# An antibody Fv on the helical face of an antibiotic biosynthesis monooxygenase

The surface this antibody covers is mostly helical, with charged side chains set among nonpolar ones and a pair of phenylalanines on a neighbouring strand. It belongs to an antibiotic biosynthesis monooxygenase from Pseudomonadota. All structures and effects on binding described here are computed predictions, not measurements.

Target sequence: MTCQVILDIRVKEALLEDFRSWMRRTLPETRAYDGCNNLYIVQNQDDPLALVVIEQWDTRLKYEKYLAWRTETGVVDELVAMLDGEPTFRFFDYFGV

Starting Fv: VH: EVQLVESGGGLVQPGGSLRLSCAASGFTLSNYVQSWVRQAPGKGLEWVSVISKGGRTNYADSVKGRFTISRHNSKNTLYLQMNSLRAEDTAVYYCARSYYGLDVWGQGTTVTVSS VL: DIVMTQSPSFLSASVGDRVTITCRASQGLIFIAAWYQQKPGKAPKLLIYAADDLASGVPSRFSGSGSGTEFTLTISSLQPEDFATYYCQQYYFTGPSTFGQGTKLEIK

Predicted starting complex, target first:
């Protein structure tokens, strides 16, 4: 596993359950996409509108190509419409410990 | 054949307005993302505006509040309404389709803002 | 807010040469990287999308590489029709997009 992706988002309060359903519908294709090794999404216990998507990809480039695909298919537009503020993307290597 | 054709450019005084049109043929605009990109004389490419498949828009800071991108689906035509024009808006304006990059470009229409 | 810096801005080369152009973005953002060729008086033409995928009809002497903040366009053996200006581009979803300042490639 060569690229860990952390996506921080905040969901609009009125849309949280719609967002859960939307993720359930869209994530199977993400998990099947070339280079996706693992993906899970966690909810902040103290702030239920704050979510973190934790992903492992073969390479950063494969993730960027996946995101390009979601952009061109209109899925990113749907995501952004449910968010309060902009998503934050961070990219990591394993630290080796 | 996939094609984009811009029109509506011309000479205008500072503070004036123009509306650019971009007619699409060979594909349906609403199935793709579109952008306006401009190029001032002797200069590089500058992104101006984007409209997503769902109609979400965004603008370069230099034109925000003055320019409006829109799409008329039944006419298969993209528009750029340009208000409060300034000398620095002088450029060739291209419309482009995005499909993994800007894969289809028009030939451009020239806007000259001069007294 | 993203700045795309191309290197070099100007390049003189001969037919048959191998040429490399680099594009560097400011840090912290997701990129969809593309490369374009533009000849005088013409609209740009897409060469490379998604950093390393060739656009339809583009000769195999063109190649791209990179991810994150640094991307490279390579022409393995220059042909006479390759003398043009080259631009990189990135964008963040349907948010702001940025072109590099361009690299003019001239015949030596």
């Amino acid at each position: 596993m060569t690229c860990q992706v952390i996506l921080d988002i905040r969901v609009k309060e009125a849309l949280l359950e719609d967002f859960r359903s939307w993720m359930r519908r869209t994530l199977p294709e993400t998990r099947a996409y070339d280079g996706c090794n693992n993906l899970y999404i966690v909810q902040n216990q103290d702030d239920p509108l704050a979510l973190v998507v934790i992903e492992q990809w073969d390479t950063r480039l494969k993730y960027e190509k996946y995101l390009a695909w979601r952009t061109e298919t209109g899925v990113v537009d749907e995501l952004v419409a449910m968010l309060d503020g902009e998503p934050t993307f961070r990219f990591f290597d394993y630290f080796g410990v | 054949e996939v094609q984009l054709v811009e029109s509506g450019g011309g000479l205008v005084q500072p503070g004036g307005s123009l509306r650019l049109s971009c007619a699409a043929s060979g594909f349906t605009l609403s199935n793709y993302v579109q952008s306006w990109v401009r190029q001032a004389p002797g200069k590089g490419l500058e992104w101006v505006s984007v409209i997503s498949k769902g109609g979400r828009t965004n603008y370069a800071d230099s034109v925000k509040g003055r320019f409006t991108i829109s799409r008329h689906n039944s006419k298969n035509t993209l528009y750029l309404q340009m208000n409060s024009l300034r000398a620095e808006d002088t450029a060739v304006y291209y419309c482009a389709r995005s499909y993994y990059g800007l894969d289809v470009w028009g030939q451009g229409t020239t806007v000259t803002v001069s007294s | 807010d993203i700045v795309m810096t191309q290197s070099p801005s100007f390049l003189s080369a001969s037919v048959g040469d191998r040429v490399t152009i680099t594009c560097r973005a400011s840090q912290g953002l997701i990129f969809i990287a593309a490369w374009y060729q533009q000849k005088p008086g013409k609209a740009p033409k897409l060469l490379i999308y998604a950093a390393d995928d060739l656009a339809s009809g583009v000769p195999s002497r063109f190649s791209g590489s990179g991810s994150g903040t640094e991307f490279t366009l390579t022409i393995s053996s220059l042909q006479p029709e390759d003398f043009a200006t080259y631009y990189c581009q990135q964008y963040y979803f349907t948010g702001p997009s940025t072109f590099g300042q361009g690299t003019k490639l001239e015949i030596k």

HC and LC mark residues of the antibody's heavy and light chains; residues with neither label belong to the target. Numbering runs sequentially along each chain and follows no antibody scheme.

At the start, HC Tyr100 lies against Ala68, Trp69 and Glu72, and HC Ser52 hydrogen-bonds to Asp77. LC Asp52 and LC Asp53 form salt bridges with Lys65, while LC Ile30 and LC Phe93 cover the nonpolar patch around Leu67 and Phe89. Each candidate is made from the current lead, the best design so far, and compared with it.

## 1. HC K53R + LC I32H

The predicted consequence of HC K53R + LC I32H is weakened binding. In CDR-H2, the lysine only brushes the target, whereas arginine hydrogen-bonds to the backbone of Glu72 and Thr73 and rests on Gly74. In CDR-L1, histidine gives up most of the isoleucine's contact with Ala68. That loss may outweigh the new bonds, but either swap could be responsible. The starting design remains the lead.

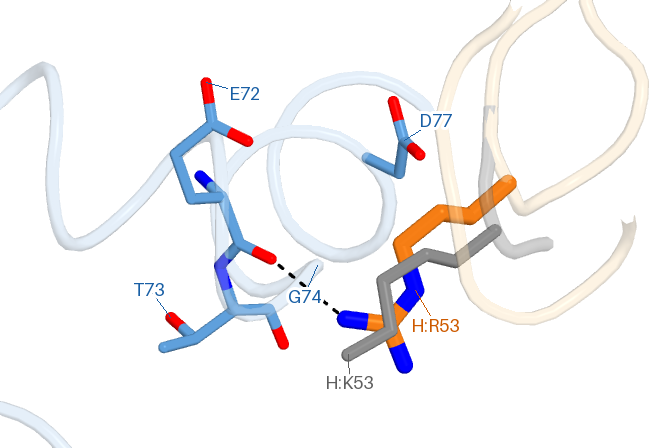
HC K53R beside target Glu72, Thr73, Gly74 and Asp77, with the old side chain gray, the new one orange and the target residues blue. These views use one predicted model apiece and draw its polar contacts as dashes; the text follows the consensus of the predictions, so the two can differ.

## 2. LC Y91H + LC Y92S

Assessed against the target, the LC Y91H + LC Y92S variant is predicted to bind about as strongly as the current lead. Both CDR-L3 positions are marginal here: the histidine gains a faint touch on Thr71, and the serine loses the tyrosine's faint touch on Glu86 and Pro87. Neither swap is kept.

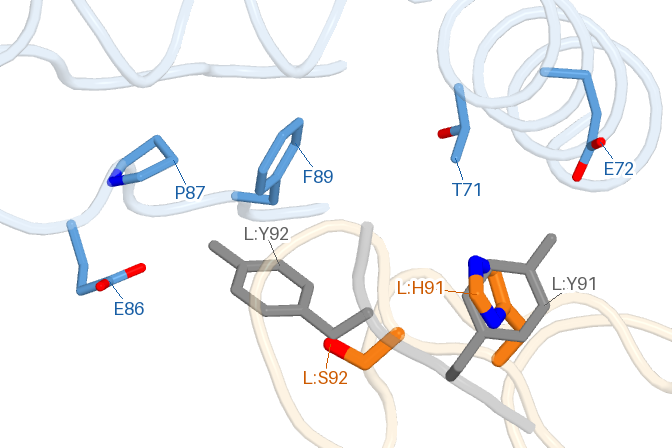
LC Y91H and LC Y92S with target Thr71, Glu72, Glu86, Pro87 and Phe89.

## 3. HC K53Q + LC L29I

Predicted affinity after HC K53Q + LC L29I stands above that of the current lead. Glutamine replaces the lysine's loose contacts with hydrogen bonds to the backbone of Thr71 and Glu72. A neutral amide plausibly suits this spot, since carbonyls near the end of a helix often lack partners. LC Ile29 grazes Arg60, as the leucine does, and also Phe89. The glutamine is the more visible change, though its share is not isolated. Both swaps are carried forward.

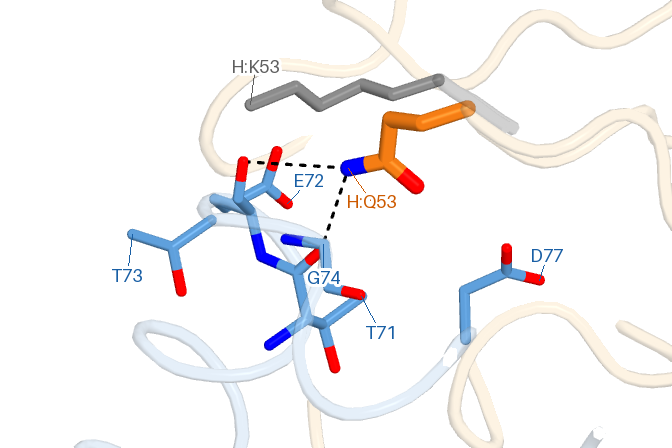
HC K53Q beside target Thr71, Glu72, Thr73, Gly74 and Asp77.

## 4. HC G54S + LC F31S

The modelled consequence of HC G54S + LC F31S is roughly preserved binding. In the current lead, LC Phe31 is the CDR-L1 residue covering Leu67, Phe89 and Phe91; serine leaves that patch and merely skims Glu64. HC Ser54 keeps the glycine's backbone hydrogen bond to Asp77 and adds one from its hydroxyl, while LC Phe93 gains contact with Thr71. Gains and losses may cancel, and the lead is unchanged.

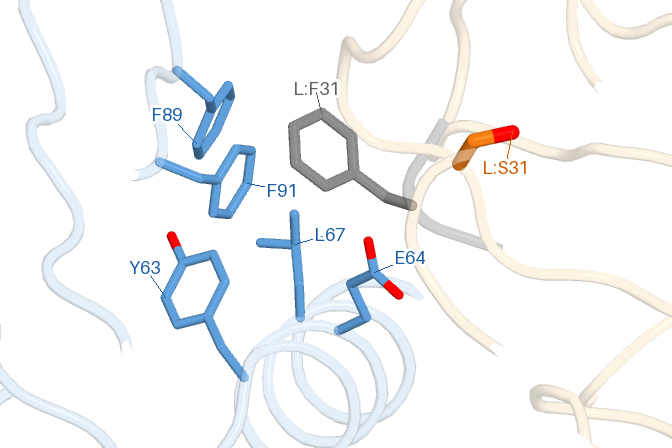
LC F31S with target Tyr63, Glu64, Leu67, Phe89 and Phe91.

## 5. HC S98R + LC A50Y

The HC S98R + LC A50Y variant is expected to bind less strongly than the current lead. In CDR-L2, tyrosine replaces a lightly engaged alanine, lying across Lys65, Ala68 and Glu72 and hydrogen-bonding to the last. In CDR-H3, the arginine trades a slight contact with Glu72 for one with Thr71. HC Tyr100 loses Trp69, so the added bulk may disturb existing packing. The pair is dropped.

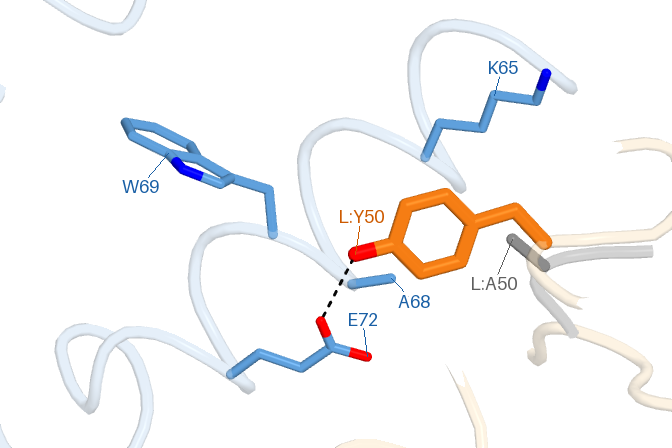
LC A50Y with target Lys65, Ala68, Trp69 and Glu72.

## 6. LC F31L + LC Y92S

Computed affinity after LC F31L + LC Y92S stands far below that of the current lead. Leucine fails to take over the phenylalanine's place on Leu67, Phe89 and Phe91. LC Tyr92, marginal in candidate 2, now lies on Phe89 and hydrogen-bonds to the Pro87 backbone, and serine does neither. Each position has tolerated a swap in another setting, which suggests that the cost comes from removing both rings from one patch. The lead holds.

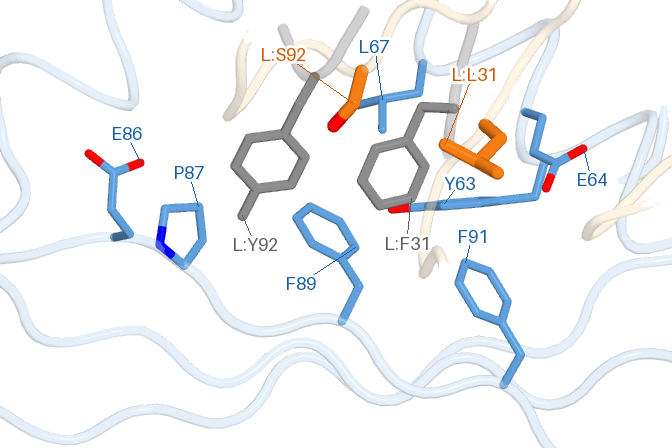
LC F31L and LC Y92S with target Glu64, Leu67, Pro87, Phe89 and Phe91.

## 7. HC Q53S + LC F31D

The predicted consequence of HC Q53S + LC F31D is greatly weakened binding. The complex cannot be modelled with confidence, so the new contacts are unknown. Serine may be too short for the glutamine's bonds to Thr71 and Glu72, and aspartate would bring a charge close to both the nonpolar patch and Glu64, but these are conjectures. Both swaps are discarded.

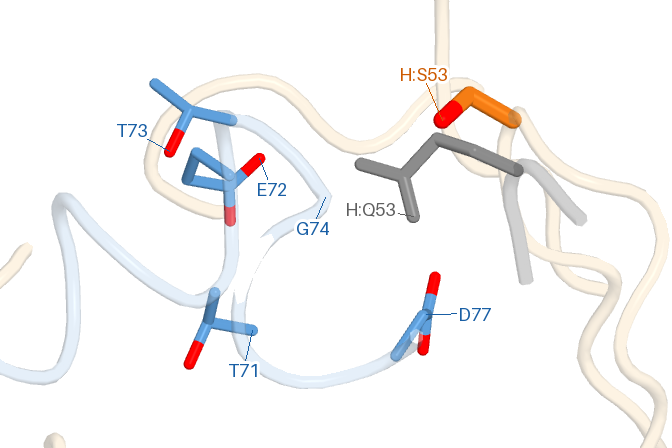
HC Q53S with target Thr71, Glu72, Thr73, Gly74 and Asp77.

## 8. HC S98F + LC F93W

In the model, the HC S98F + LC F93W variant binds about as strongly as the current lead. HC Phe98 leans on Glu72, which the serine hardly reaches. The tryptophan keeps Leu67, Val76 and Phe89, adds Val80 and Pro87, and makes a backbone hydrogen bond to Thr71. LC Ile32 and LC Tyr91 also gain packing, but HC Tyr100 loses Trp69 and LC Tyr92 loses Phe89. The larger rings seem to redistribute contact without improving it, and the lead stays.

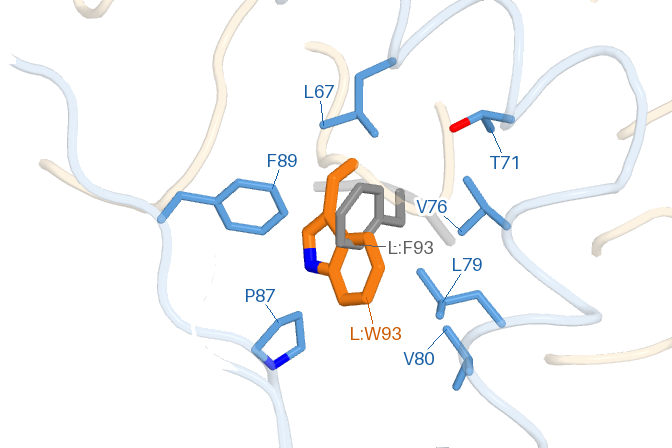
LC F93W among target Leu67, Thr71, Val76, Val80, Pro87 and Phe89.

## 9. HC Q53R + HC Y100A

Predicted affinity after HC Q53R + HC Y100A stands below that of the current lead. Alanine retains the backbone hydrogen bond to Glu72 but cannot replace a ring spread over Ala68, Trp69 and Glu72. Arginine moves from the glutamine's partners to Thr73 and Gly74, and LC Tyr92 loses Phe89. The missing ring is a likely cost, though it cannot be separated from the arginine. Neither is kept.

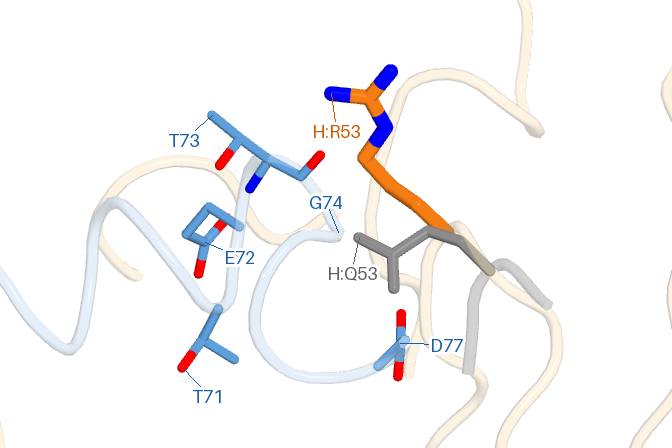
HC Q53R beside target Thr71, Glu72, Thr73 and Gly74.

## 10. HC Q53R + HC Y100F

The computed consequence of HC Q53R + HC Y100F is weakened binding. Phenylalanine preserves the tyrosine's packing, though the backbone bond to Glu72 disappears. Arginine bonds to the backbone of Glu72 and Thr73, and through its own backbone to Asp77, but forfeits Thr71. A decline even with the ring in place casts more suspicion on the arginine. The lead is unchanged.

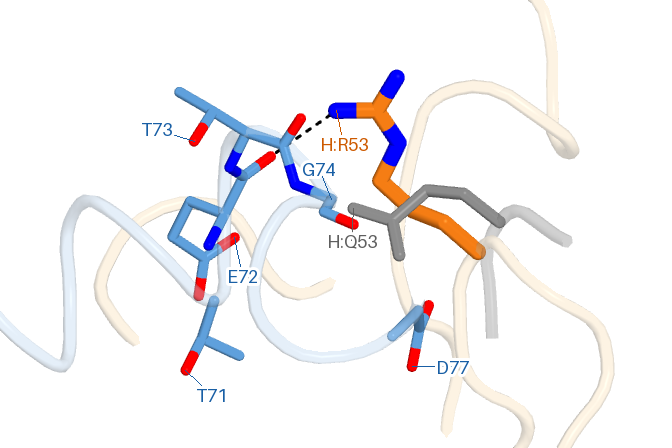
HC Q53R with target Thr71 through Gly74, and Asp77.

## 11. HC G54Q + HC Y99K

The HC G54Q + HC Y99K variant is predicted to bind about as strongly as the current lead. Glutamine keeps the backbone bond to Asp77 and lays its side chain against that residue. Lysine, like the tyrosine, only grazes Glu72 and forms no salt bridge, although HC Ser98 gains a hydrogen bond there. Both positions appear tolerant, and the swaps are not adopted.

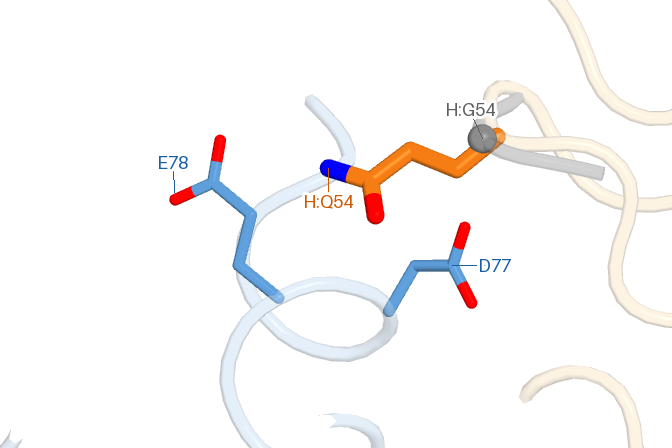
HC G54Q beside target Asp77 and Glu78.

## 12. HC S98R + LC I30V

Modelled affinity after HC S98R + LC I30V stands above that of the current lead. Arginine turns the serine's slight contact with Glu72 into a salt bridge, which it does not make in candidate 5, where LC Tyr50 engages that glutamate. LC Ile30 only skims Glu64 in the lead, whereas the smaller valine settles on Leu67, Phe89 and Phe91. Charge pairing and nonpolar burial may both contribute. This candidate becomes the lead.

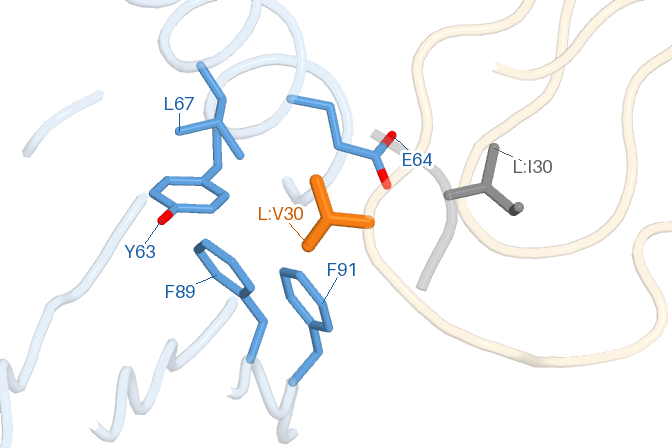
LC I30V with target Tyr63, Glu64, Leu67, Phe89 and Phe91.

## 13. HC Q53R + HC Y100L

The expected consequence of HC Q53R + HC Y100L is weakened binding. Leucine reaches Ala68 and Glu72 but loses Trp69 and the backbone hydrogen bond. Arginine again abandons the glutamine's bonds for Thr73 and Gly74. A new contact between HC Val33 and Glu72 apparently does not compensate, and the lead holds.

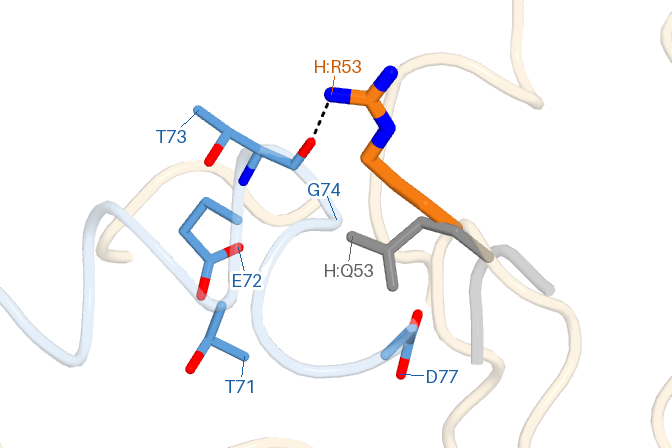
HC Q53R near target Thr71, Glu72, Thr73, Gly74 and Asp77.

## 14. HC V33I + LC F31G

Assessed against the target, the HC V33I + LC F31G variant is predicted to bind more strongly than the current lead. The direct contacts explain little: the CDR-H1 isoleucine gains a light touch on Thr71, and glycine, like the phenylalanine, barely meets Glu64. With LC Val30 on the nonpolar patch, that ring has no packing role left to lose.

Elsewhere, LC Ser67 gains contact with Arg60, LC Tyr92 with Leu67, and LC Phe93 with Asp77. Glycine's small size and flexible backbone may let the light chain settle closer. Both swaps are carried forward.

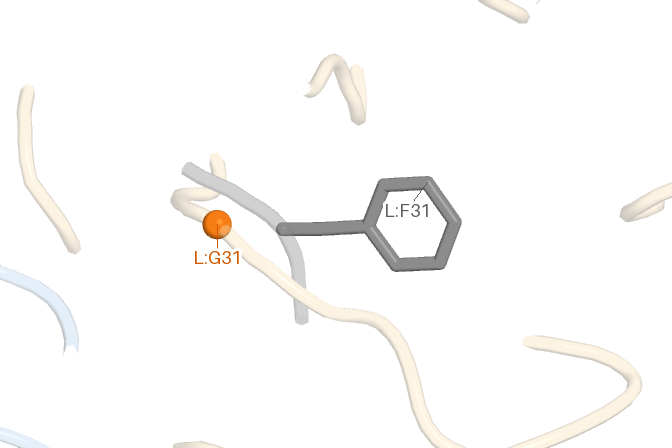
LC F31G, with no target residue near enough to be drawn.

## 15. HC Q34M + LC I32T

Computed affinity after HC Q34M + LC I32T stands about level with that of the current lead. Neither glutamine nor methionine at HC position 34 makes lasting contact with the target. Threonine, branched like isoleucine, keeps the packing against Glu64, while LC Ser67 loses Arg60 at no evident cost. The lead stays as it is.

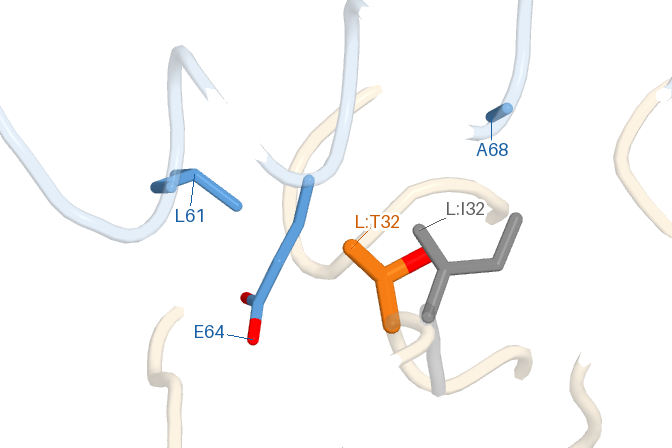
LC I32T with target Leu61, Glu64 and Ala68.

## 16. HC R98F + LC F93W

The predicted consequence of HC R98F + LC F93W is weakened binding. HC Arg98 now only brushes Thr71 and Glu72; phenylalanine sits closer to Glu72 but removes a complementary charge. Tryptophan keeps Thr71, Val76 and Val80 and loses Asp77, while LC Ser67 and LC Tyr92 lose Arg60 and Leu67. The same two residues are neutral in candidate 8, so the cost probably reflects what they displace in this lead. Neither is kept.

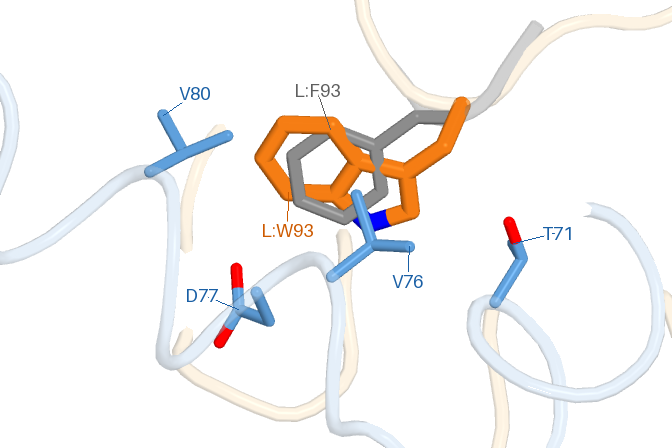
LC F93W with target Thr71, Val76, Asp77 and Val80.

## 17. HC S52D + LC F93Y

The HC S52D + LC F93Y variant is expected to bind far less strongly than the current lead. Aspartate replaces the serine's hydrogen bond to Asp77 with a negative charge close to that carboxylate. Tyrosine holds Thr71, Val76 and Val80 but loses Asp77, and LC Ser67 parts from Arg60. Repulsion is the likeliest cause, although the swaps are not tested apart. Both are discarded.

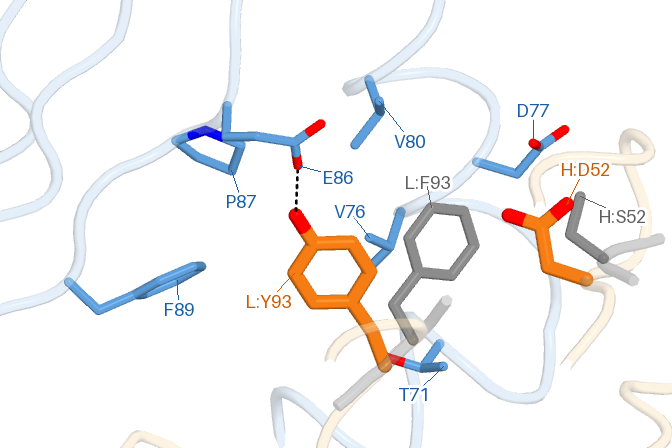
HC S52D and LC F93Y with target Thr71, Val76, Asp77, Val80 and Pro87.

## The final design

The best design overall is candidate 14, which is predicted to bind far better than the starting Fv. It carries HC V33I + K53Q + S98R and LC L29I + I30V + F31G.

Final Fv: VH: EVQLVESGGGLVQPGGSLRLSCAASGFTLSNYIQSWVRQAPGKGLEWVSVISQGGRTNYADSVKGRFTISRHNSKNTLYLQMNSLRAEDTAVYYCARRYYGLDVWGQGTTVTVSS VL: DIVMTQSPSFLSASVGDRVTITCRASQGIVGIAAWYQQKPGKAPKLLIYAADDLASGVPSRFSGSGSGTEFTLTISSLQPEDFATYYCQQYYFTGPSTFGQGTKLEIK

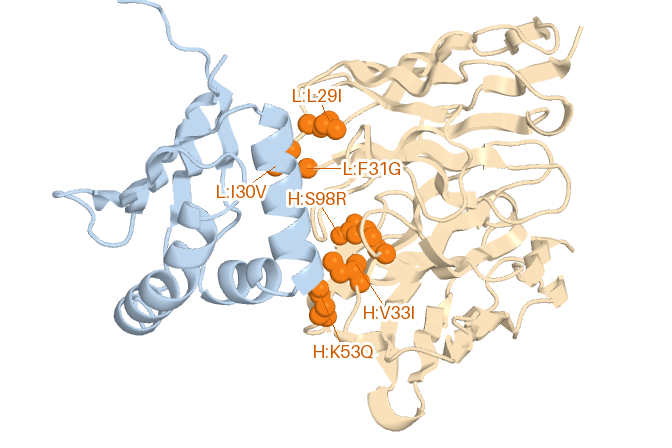
The whole final complex, with the target pale blue, the binder pale orange and the side chains that differ from the start as orange spheres.

## What this target wants from a binder

Around Asp77, the predictions favor hydrogen-bond donors and positive charge, supplied by HC Ser52, the backbone of HC Gly54, and HC Arg56. The backbone of Thr71 and Glu72 suits the neutral amide of HC Gln53. HC Tyr100 provides a ring across Ala68, Trp69 and Glu72, and HC Arg98 may help nearby, though its salt bridge does not persist.

On the light chain, they favor a small LC Ala50 and acidic LC Asp52 and LC Asp53 at Lys65. The patch of Leu67, Phe89 and Phe91 takes nonpolar cover from LC Val30 and LC Tyr92, after which LC position 31 can be glycine. LC Phe93 spans Thr71, Val76, Asp77 and Val80, and candidates with larger side chains there show no advantage.

The predictions argue most strongly against an acid beside Asp77 or, less certainly, at LC position 31, and against stripping both CDR-L1 and CDR-L3 from the nonpolar patch. Every candidate with arginine at HC position 53 or without HC Tyr100 also fares worse, although those effects are entangled. Added contacts alone are a poor guide, and each is best weighed against the contacts it displaces.